Tuning an antibody Fv against glucose-inhibited division protein A

The starting design was an antibody Fv modelled against a segment of glucose-inhibited division protein A from Enterobacteriaceae. It sat mainly along a helical stretch of the target, held by loops from both its heavy and light chains.

Target sequence: MRSKSSWRNENTLLPATLDYRQVSGLSNEVIAKLNDHKPASIGQASRISGVTPAAISILLVWLKKQGMLRRSA

Starting design: VH: QVQLQQPGADLVRPGVSVKLSCKASGYTFTNHDMNWVKQRPGQGLEWIGMIYPSRDKTRLSQKFKDKATLTVDKSSSTAYMQLSSPTSEDSAVYYCAREAPNSFGLDYWGQGTLVTVSA VL: DIVLTQSPASLTVSLGQRATISCRASKSVDVGVFSLLEWYQQKPGQPPKLLIYRASNLASGIPARFSGSGSRTDFTLTINPVEADDVATYYCQQFAILPDTFGGGTKLEIK

The two are predicted to dock like this:
């Protein structure tokens, strides 16, 4: 199965006000879906149809670079 | 075609701050992080930091937090790095390098500016 | 900071042979499904040139005789077959955990 770090990423919070056009490397389709759904966490984002593991990985890298990595309880 | 233009050389007196430029062309400047990398003569590569041009946000290596200041001028698509209080340890080639979307590698590099801090 | 340890520091191979360069990270450089480990080639007087991104993906315009493999902490750049144009210093880089760091470099020479 996936590593323990993959498990922990699901609880990573997403900023409520994030415009996903700011996230370098996301496709226009993924941007639209994320902006429409406004998921609260990486886990929620990962379950949106068309949001691939690669897109989630791009988002995680972006959050890390912005100093925005936060976890839910 | 993506280009990052840097002046070839800069001779600097100790203690006199210097501001290095990196003019970008051939792409949308605000869509890519700009990175700065130091290489002393005959030595390896050392990451200084990065700036995201569309946001007022920089990330610096701790080693350089009191040495380097990264800025951009979006209207001229130019990134800058200022070195404060240069010493001989700051004599090096300084590269600017663009981060690629999706791949996260540094896909285009400037030719580098050789900074020489005179004794 | 993540330390990237490259080995060997220098490598001499014959034309047409395989060169293998190792990069080991002090901590995992995996983020999601990506291994955020890049390889660069640098010839004297030139800036580094991206060869491999995300551990195993060939950068645009790079010949297929370059390849990368590995995940987490152990990575390999392979050049097969080695050609005269490959004389250079090779660096690995990670940016999974800030600050970004580079390996110490591996100098490739041809005997």

Antibody residues carry the prefix H: or L: for the heavy or light chain, and target residues have no prefix. Numbering runs sequentially along each chain, without a standard antibody scheme. Every structure and every effect on binding described here came from computation, with nothing measured in an experiment.

In CDR-L1, the side chains of L:V31, L:V33, L:F34 and L:L36 covered a largely nonpolar surface running from P53 to V61. From CDR-H3, H:F104 lay against I58 and V61, while H:N102 touched G25 in a target loop. Farther along the helix, H:D33 and H:E99 formed salt bridges with K65, and CDR-H2 met K65 and Q66. Each trial made a substitution in the baseline, meaning the best design up to that point.

Trial 1 changed F to L at position L:34, where the phenyl ring rested on A54, S57 and I58. The variant's predicted affinity, set against the baseline, came out far behind. It could not be placed reliably on the target, so its contacts were unknown. Leucine is also hydrophobic, which suggested that the size or flat shape of the ring mattered. The phenylalanine stayed.

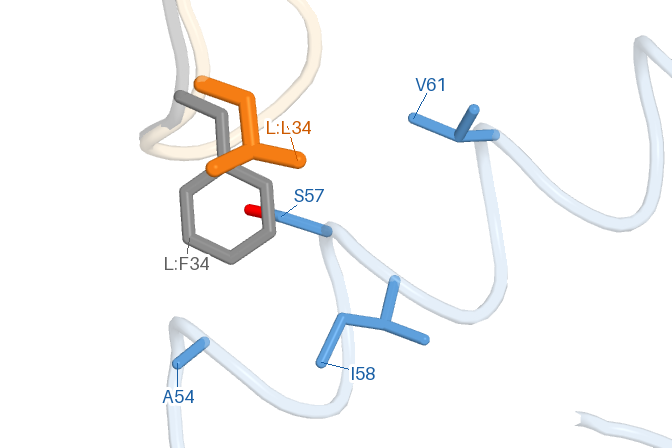
F to L at position L:34 beside A54, S57, I58 and V61, with the old side chain gray, the new one orange and target residues blue. Dashes in these pictures mark polar contacts in a single prediction; the text counts only contacts that most of the models share.

Trial 2 changed K to Q at position H:57 in CDR-H2. The lysine lay against Q66 and hydrogen bonded to its backbone. The computed verdict was roughly neutral for binding, and the baseline was unchanged. Glutamine only grazed Q66, but H:Y52 picked up a contact with that residue. Either the tyrosine compensated, or the lysine's hydrogen bond had been worth little.

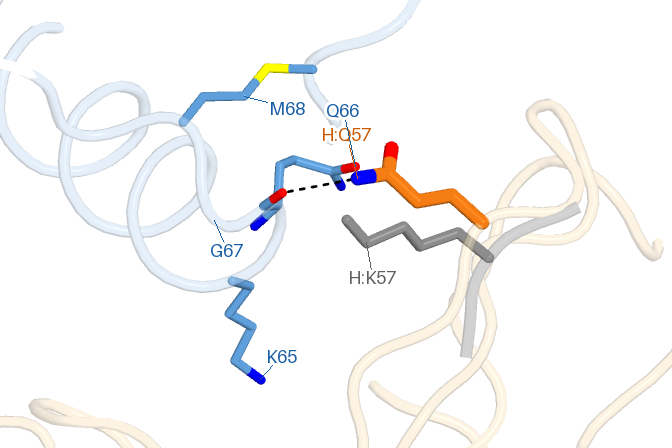
K to Q at position H:57, with K65, Q66, G67 and M68.

Trial 3 changed F to Q at position L:34, offering an amide in place of the ring on A54, S57 and I58. The predicted effect was much weaker binding, and the substitution was dropped. No trustworthy arrangement of the complex emerged. A flexible, polar side chain was probably a poor cover for this mostly nonpolar patch.

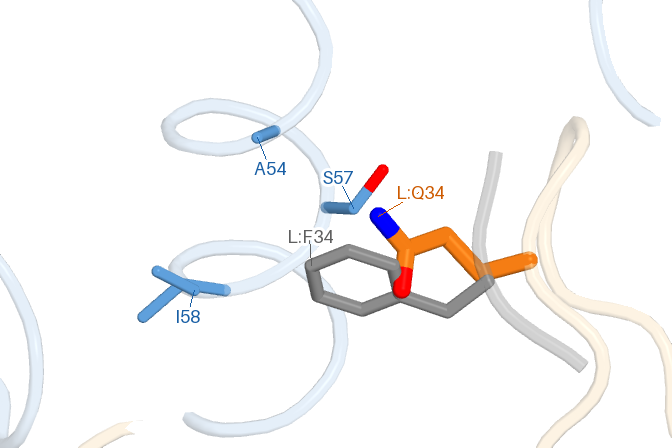
F to Q at position L:34, with the variant overlaid on the earlier design's pose beside A54, S57 and I58.

Trial 4 changed F to L at position L:95 in CDR-L3, where the ring only brushed V61. In modelled affinity the variant came out ahead, and it became the baseline. The leucine made no lasting contact with the target, so the contacts did not explain the gain. A smaller side chain may have let the neighboring loops settle more comfortably, but that was conjecture.

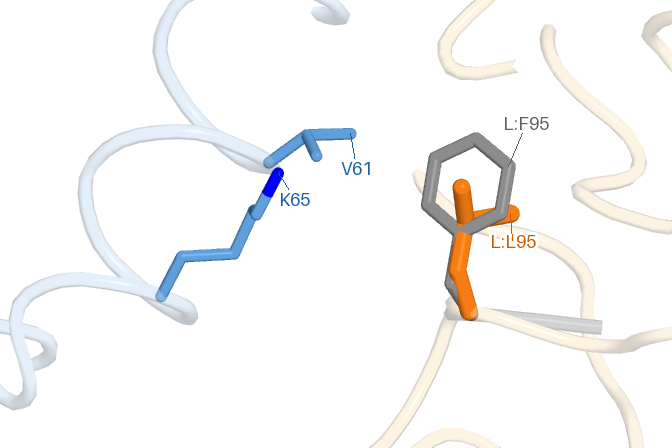
F to L at position L:95, with V61 and K65.

Trial 5 changed I to S at position L:97, in the same loop, where isoleucine had a glancing contact with K64. The substitution was predicted to be about neutral for binding and was not kept. Serine had no consistent contact with the target. That so different a residue served about as well suggested that this side chain contributed little to the interface.

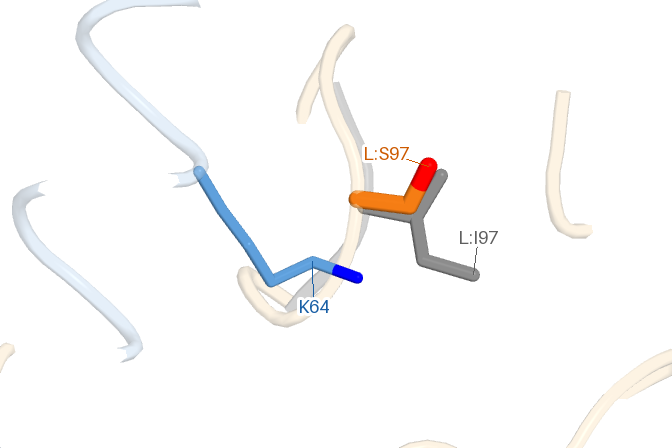
I to S at position L:97, with K64.

Trial 6 changed E to W at position H:99 in CDR-H3, where glutamate formed a salt bridge with K65. Binding was expected to get weaker, so the glutamate remained. Tryptophan lay against V61 and K65 but had no negative charge to offer the lysine. The extra nonpolar contact apparently did not repay the loss of the charge pair.

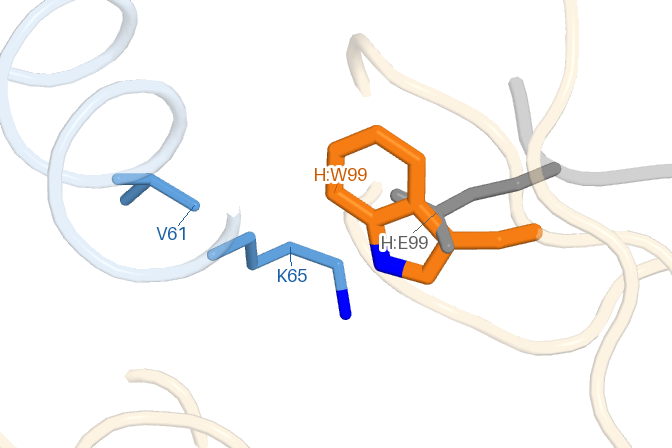
E to W at position H:99, with V61 and K65.

Trial 7 changed V to N at position L:33 in CDR-L1. The valine touched P53, and its backbone hydrogen bonded to S57. Against the baseline, the variant's computed affinity fell behind, and it was set aside. The backbone bond survived, but the contact with P53 disappeared. Proline's nonpolar ring probably suited a small hydrophobic neighbor better than an amide that prefers water.

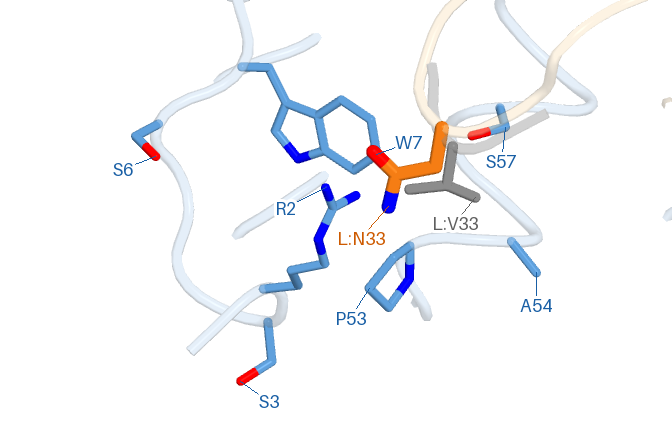
V to N at position L:33, with target residues including W7, P53, A54 and S57.

Trial 8 changed S to R at position H:54 in CDR-H2, where serine had no persistent contact with the target. The computed verdict was strongly stabilizing for binding, and the variant became the baseline, carrying L:L95 with it. Arginine hydrogen bonded to the backbone of R21 and lay against Q22. Nearby, H:Y52 settled onto S24 and gained hydrogen bonds to it and to the backbone of Q22. Arginine is long and ends in hydrogen bond donors well suited to a backbone carbonyl. It seemed to span a gap that serine could not, helping the tyrosine engage the same stretch of target.

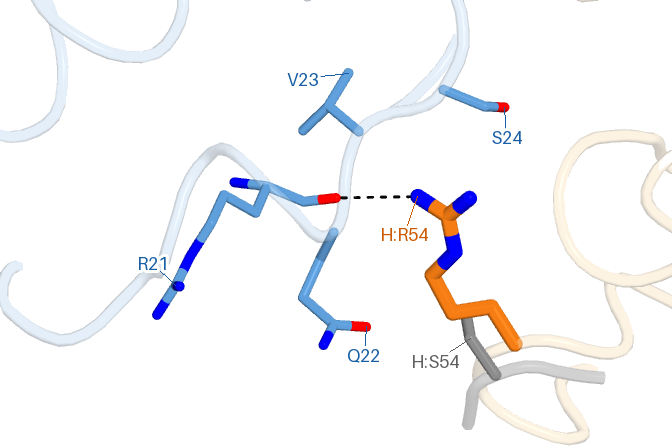
S to R at position H:54, with R21, Q22, V23 and S24.

Trial 9 changed F to S at position L:34, whose ring still covered A54, S57 and I58 in the new baseline. The modelled effect was that binding got much weaker, and the variant was discarded. Its position on the target was too uncertain to read contacts from. Serine presumably left bare most of the surface that the ring had buried.

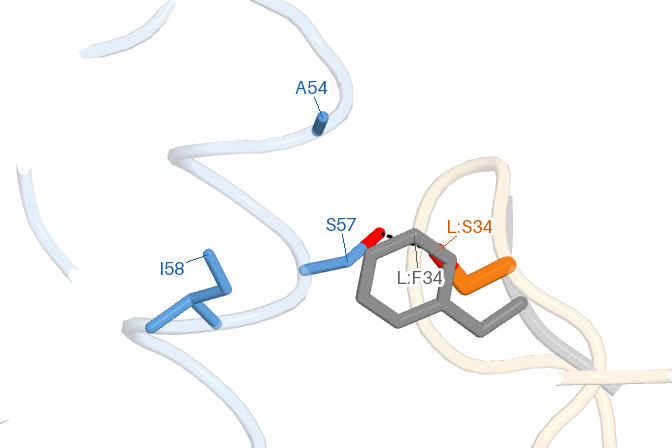
F to S at position L:34, with A54, S57 and I58.

Trial 10 changed V to N at position L:33 again, now with H:R54 present. As before, the valine met P53 and bonded to S57 through its backbone. Predicted affinity came out far behind the baseline, and valine was retained. Asparagine again kept the backbone bond and lost P53. This time the salt bridge between H:D33 and K65 also went, and H:Y52 lost its packing and a hydrogen bond at S24. The larger penalty may have reflected a shift of the whole Fv, felt as far away as the heavy chain.

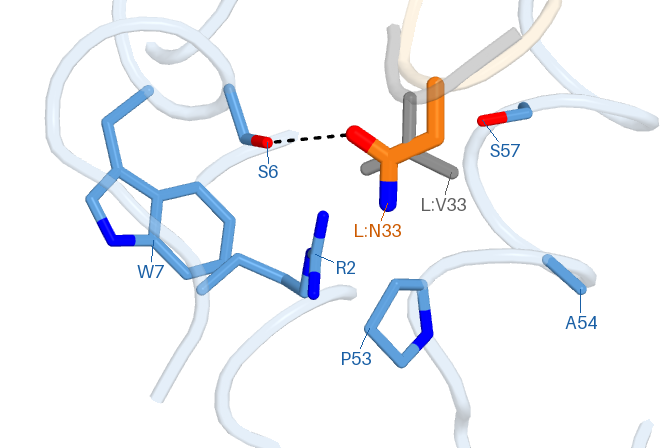
V to N at position L:33, with R2, S6, W7, P53, A54 and S57.

Trial 11 changed N to L at position H:102 in CDR-H3. In this baseline the asparagine rested against I58. The prediction was strongly destabilizing for binding, so the substitution went no further. Leucine touched G25 instead, while H:Y52 lost its packing on S24 and W62 and a hydrogen bond to S24. H:K57 regained a bond to the backbone of Q66. Although leucine might look like a natural partner for I58, its bulk near G25 probably disturbed the fit around the target loop.

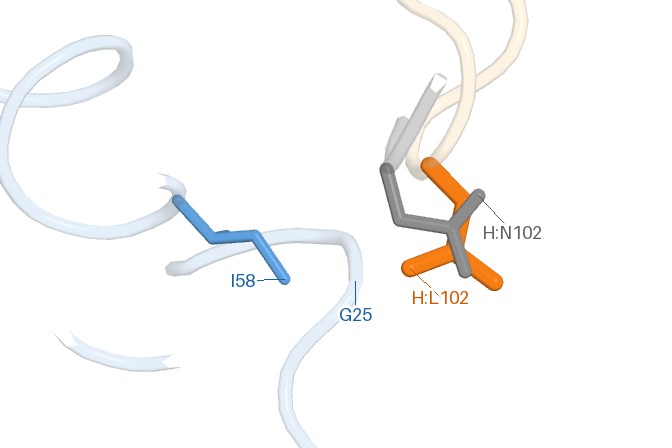
N to L at position H:102, with G25 and I58.

Trial 12 changed F to R at position H:104, where the CDR-H3 ring sat on I58 and V61. The expected effect was much weaker binding, and the baseline held. Arginine found no stable contact with the target. The backbone of H:N31 lost its hydrogen bond to S24, and H:Y52 lost bonds to S24 and the backbone of Q22, although H:K57 again bonded to the backbone of Q66. Burying a charge against nonpolar side chains is costly, which plausibly explained why arginine did not take the ring's place.

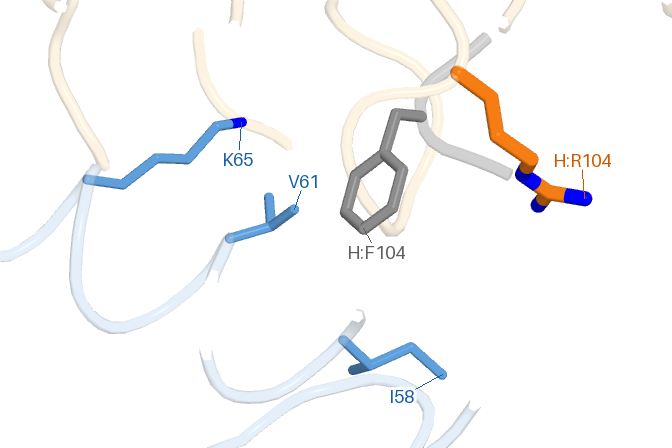
F to R at position H:104, with I58, V61 and K65.

Trial 13 changed Y to H at position H:52 in CDR-H2. The tyrosine lay against S24 and W62, hydrogen bonding to the S24 side chain and to the backbone at Q22 and S24. The variant's modelled affinity trailed the baseline, and tyrosine stayed. Histidine gave up those contacts and leaned on Q66, as did H:R55. Its smaller ring, lacking the projecting hydroxyl, was probably too short to reach the same partners.

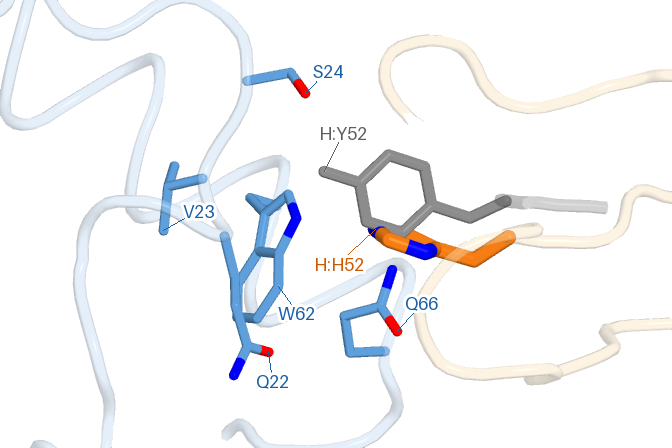
Y to H at position H:52, with Q22, V23, S24, W62 and Q66.

Trial 14 changed F to T at position L:34, putting a branched side chain where the ring met A54, S57 and I58. The change was computed to be strongly destabilizing for binding and was not adopted. The variant had no dependable placement on the target. Threonine's methyl group was presumably too little to stand in for a broad aromatic face.

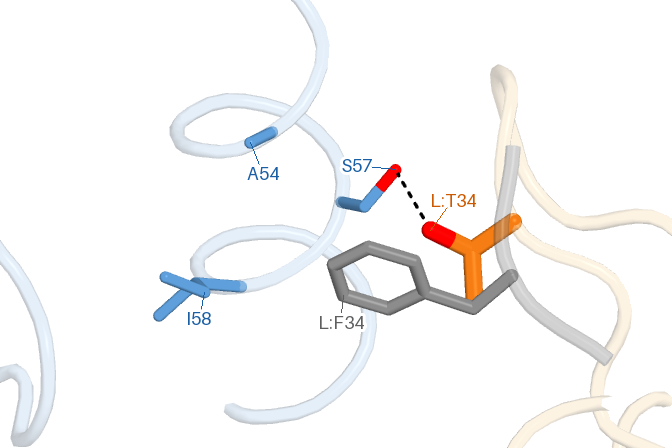
F to T at position L:34, with A54, S57 and I58.

Trial 15 changed R to Q at position H:54, where arginine bonded to the backbone of R21 and rested on Q22. Binding was predicted to get much weaker, so arginine was kept. Like the original serine, glutamine made no sustained contact with the target. H:Y52 lost the contacts with Q22 and S24 that it had gained in trial 8, and instead touched K65 and bonded to its backbone. Glutamine can donate hydrogen bonds too, so arginine's greater reach, its charge or both seemed to matter.

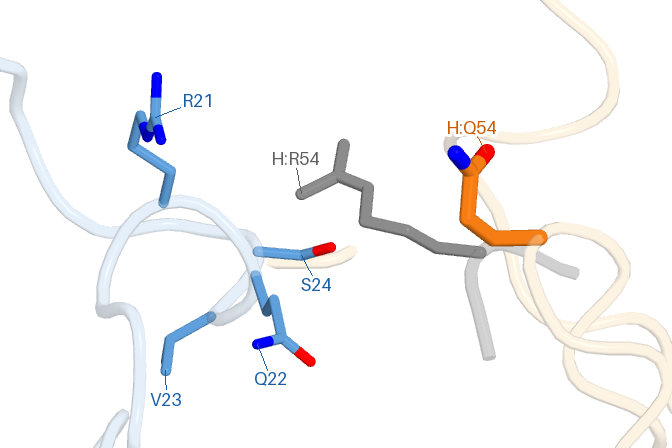
R to Q at position H:54, with R21, Q22, V23 and S24.

The best design overall was the one from trial 8, combining F to L at position L:95 with S to R at position H:54. Its predicted binding was far better than that of the starting design, and its interface was modelled with confidence.

Final design: VH: QVQLQQPGADLVRPGVSVKLSCKASGYTFTNHDMNWVKQRPGQGLEWIGMIYPRRDKTRLSQKFKDKATLTVDKSSSTAYMQLSSPTSEDSAVYYCAREAPNSFGLDYWGQGTLVTVSA VL: DIVLTQSPASLTVSLGQRATISCRASKSVDVGVFSLLEWYQQKPGQPPKLLIYRASNLASGIPARFSGSGSRTDFTLTINPVEADDVATYYCQQLAILPDTFGGGTKLEIK

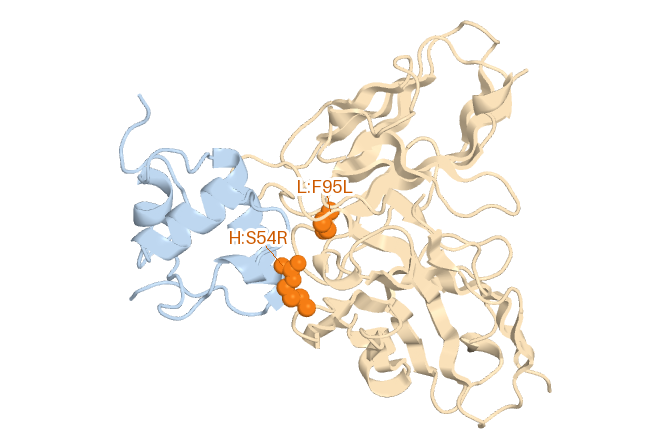
The whole final complex, with the target pale blue, the antibody pale orange and the substituted side chains L:L95 and H:R54 as orange spheres.

Against this target, the predictions favored nonpolar cover for the helical surface from P53 to V61. That meant a broad ring at L:34, where leucine, glutamine, serine and threonine all fared far worse, along with phenylalanine over arginine at H:104 and valine over asparagine at L:33. At K65 they favored acidic partners: the best design kept salt bridges from H:D33 and H:E99, and trading the latter for aromatic bulk set it back.

The predictions also favored a hold on the stretch from R21 to G25, through a long, positively charged donor at H:54 and a hydroxyl-bearing ring at H:52, with asparagine preferred to leucine at H:102. Leucine was favored over phenylalanine at L:95 for reasons the contacts left open, while H:57 and L:97 tolerated the substitutions tried. The changes to avoid were those that shrank the ring at L:34, put polar or charged groups on the nonpolar helix face, removed an acidic partner of K65, or drew H:Y52 away from S24.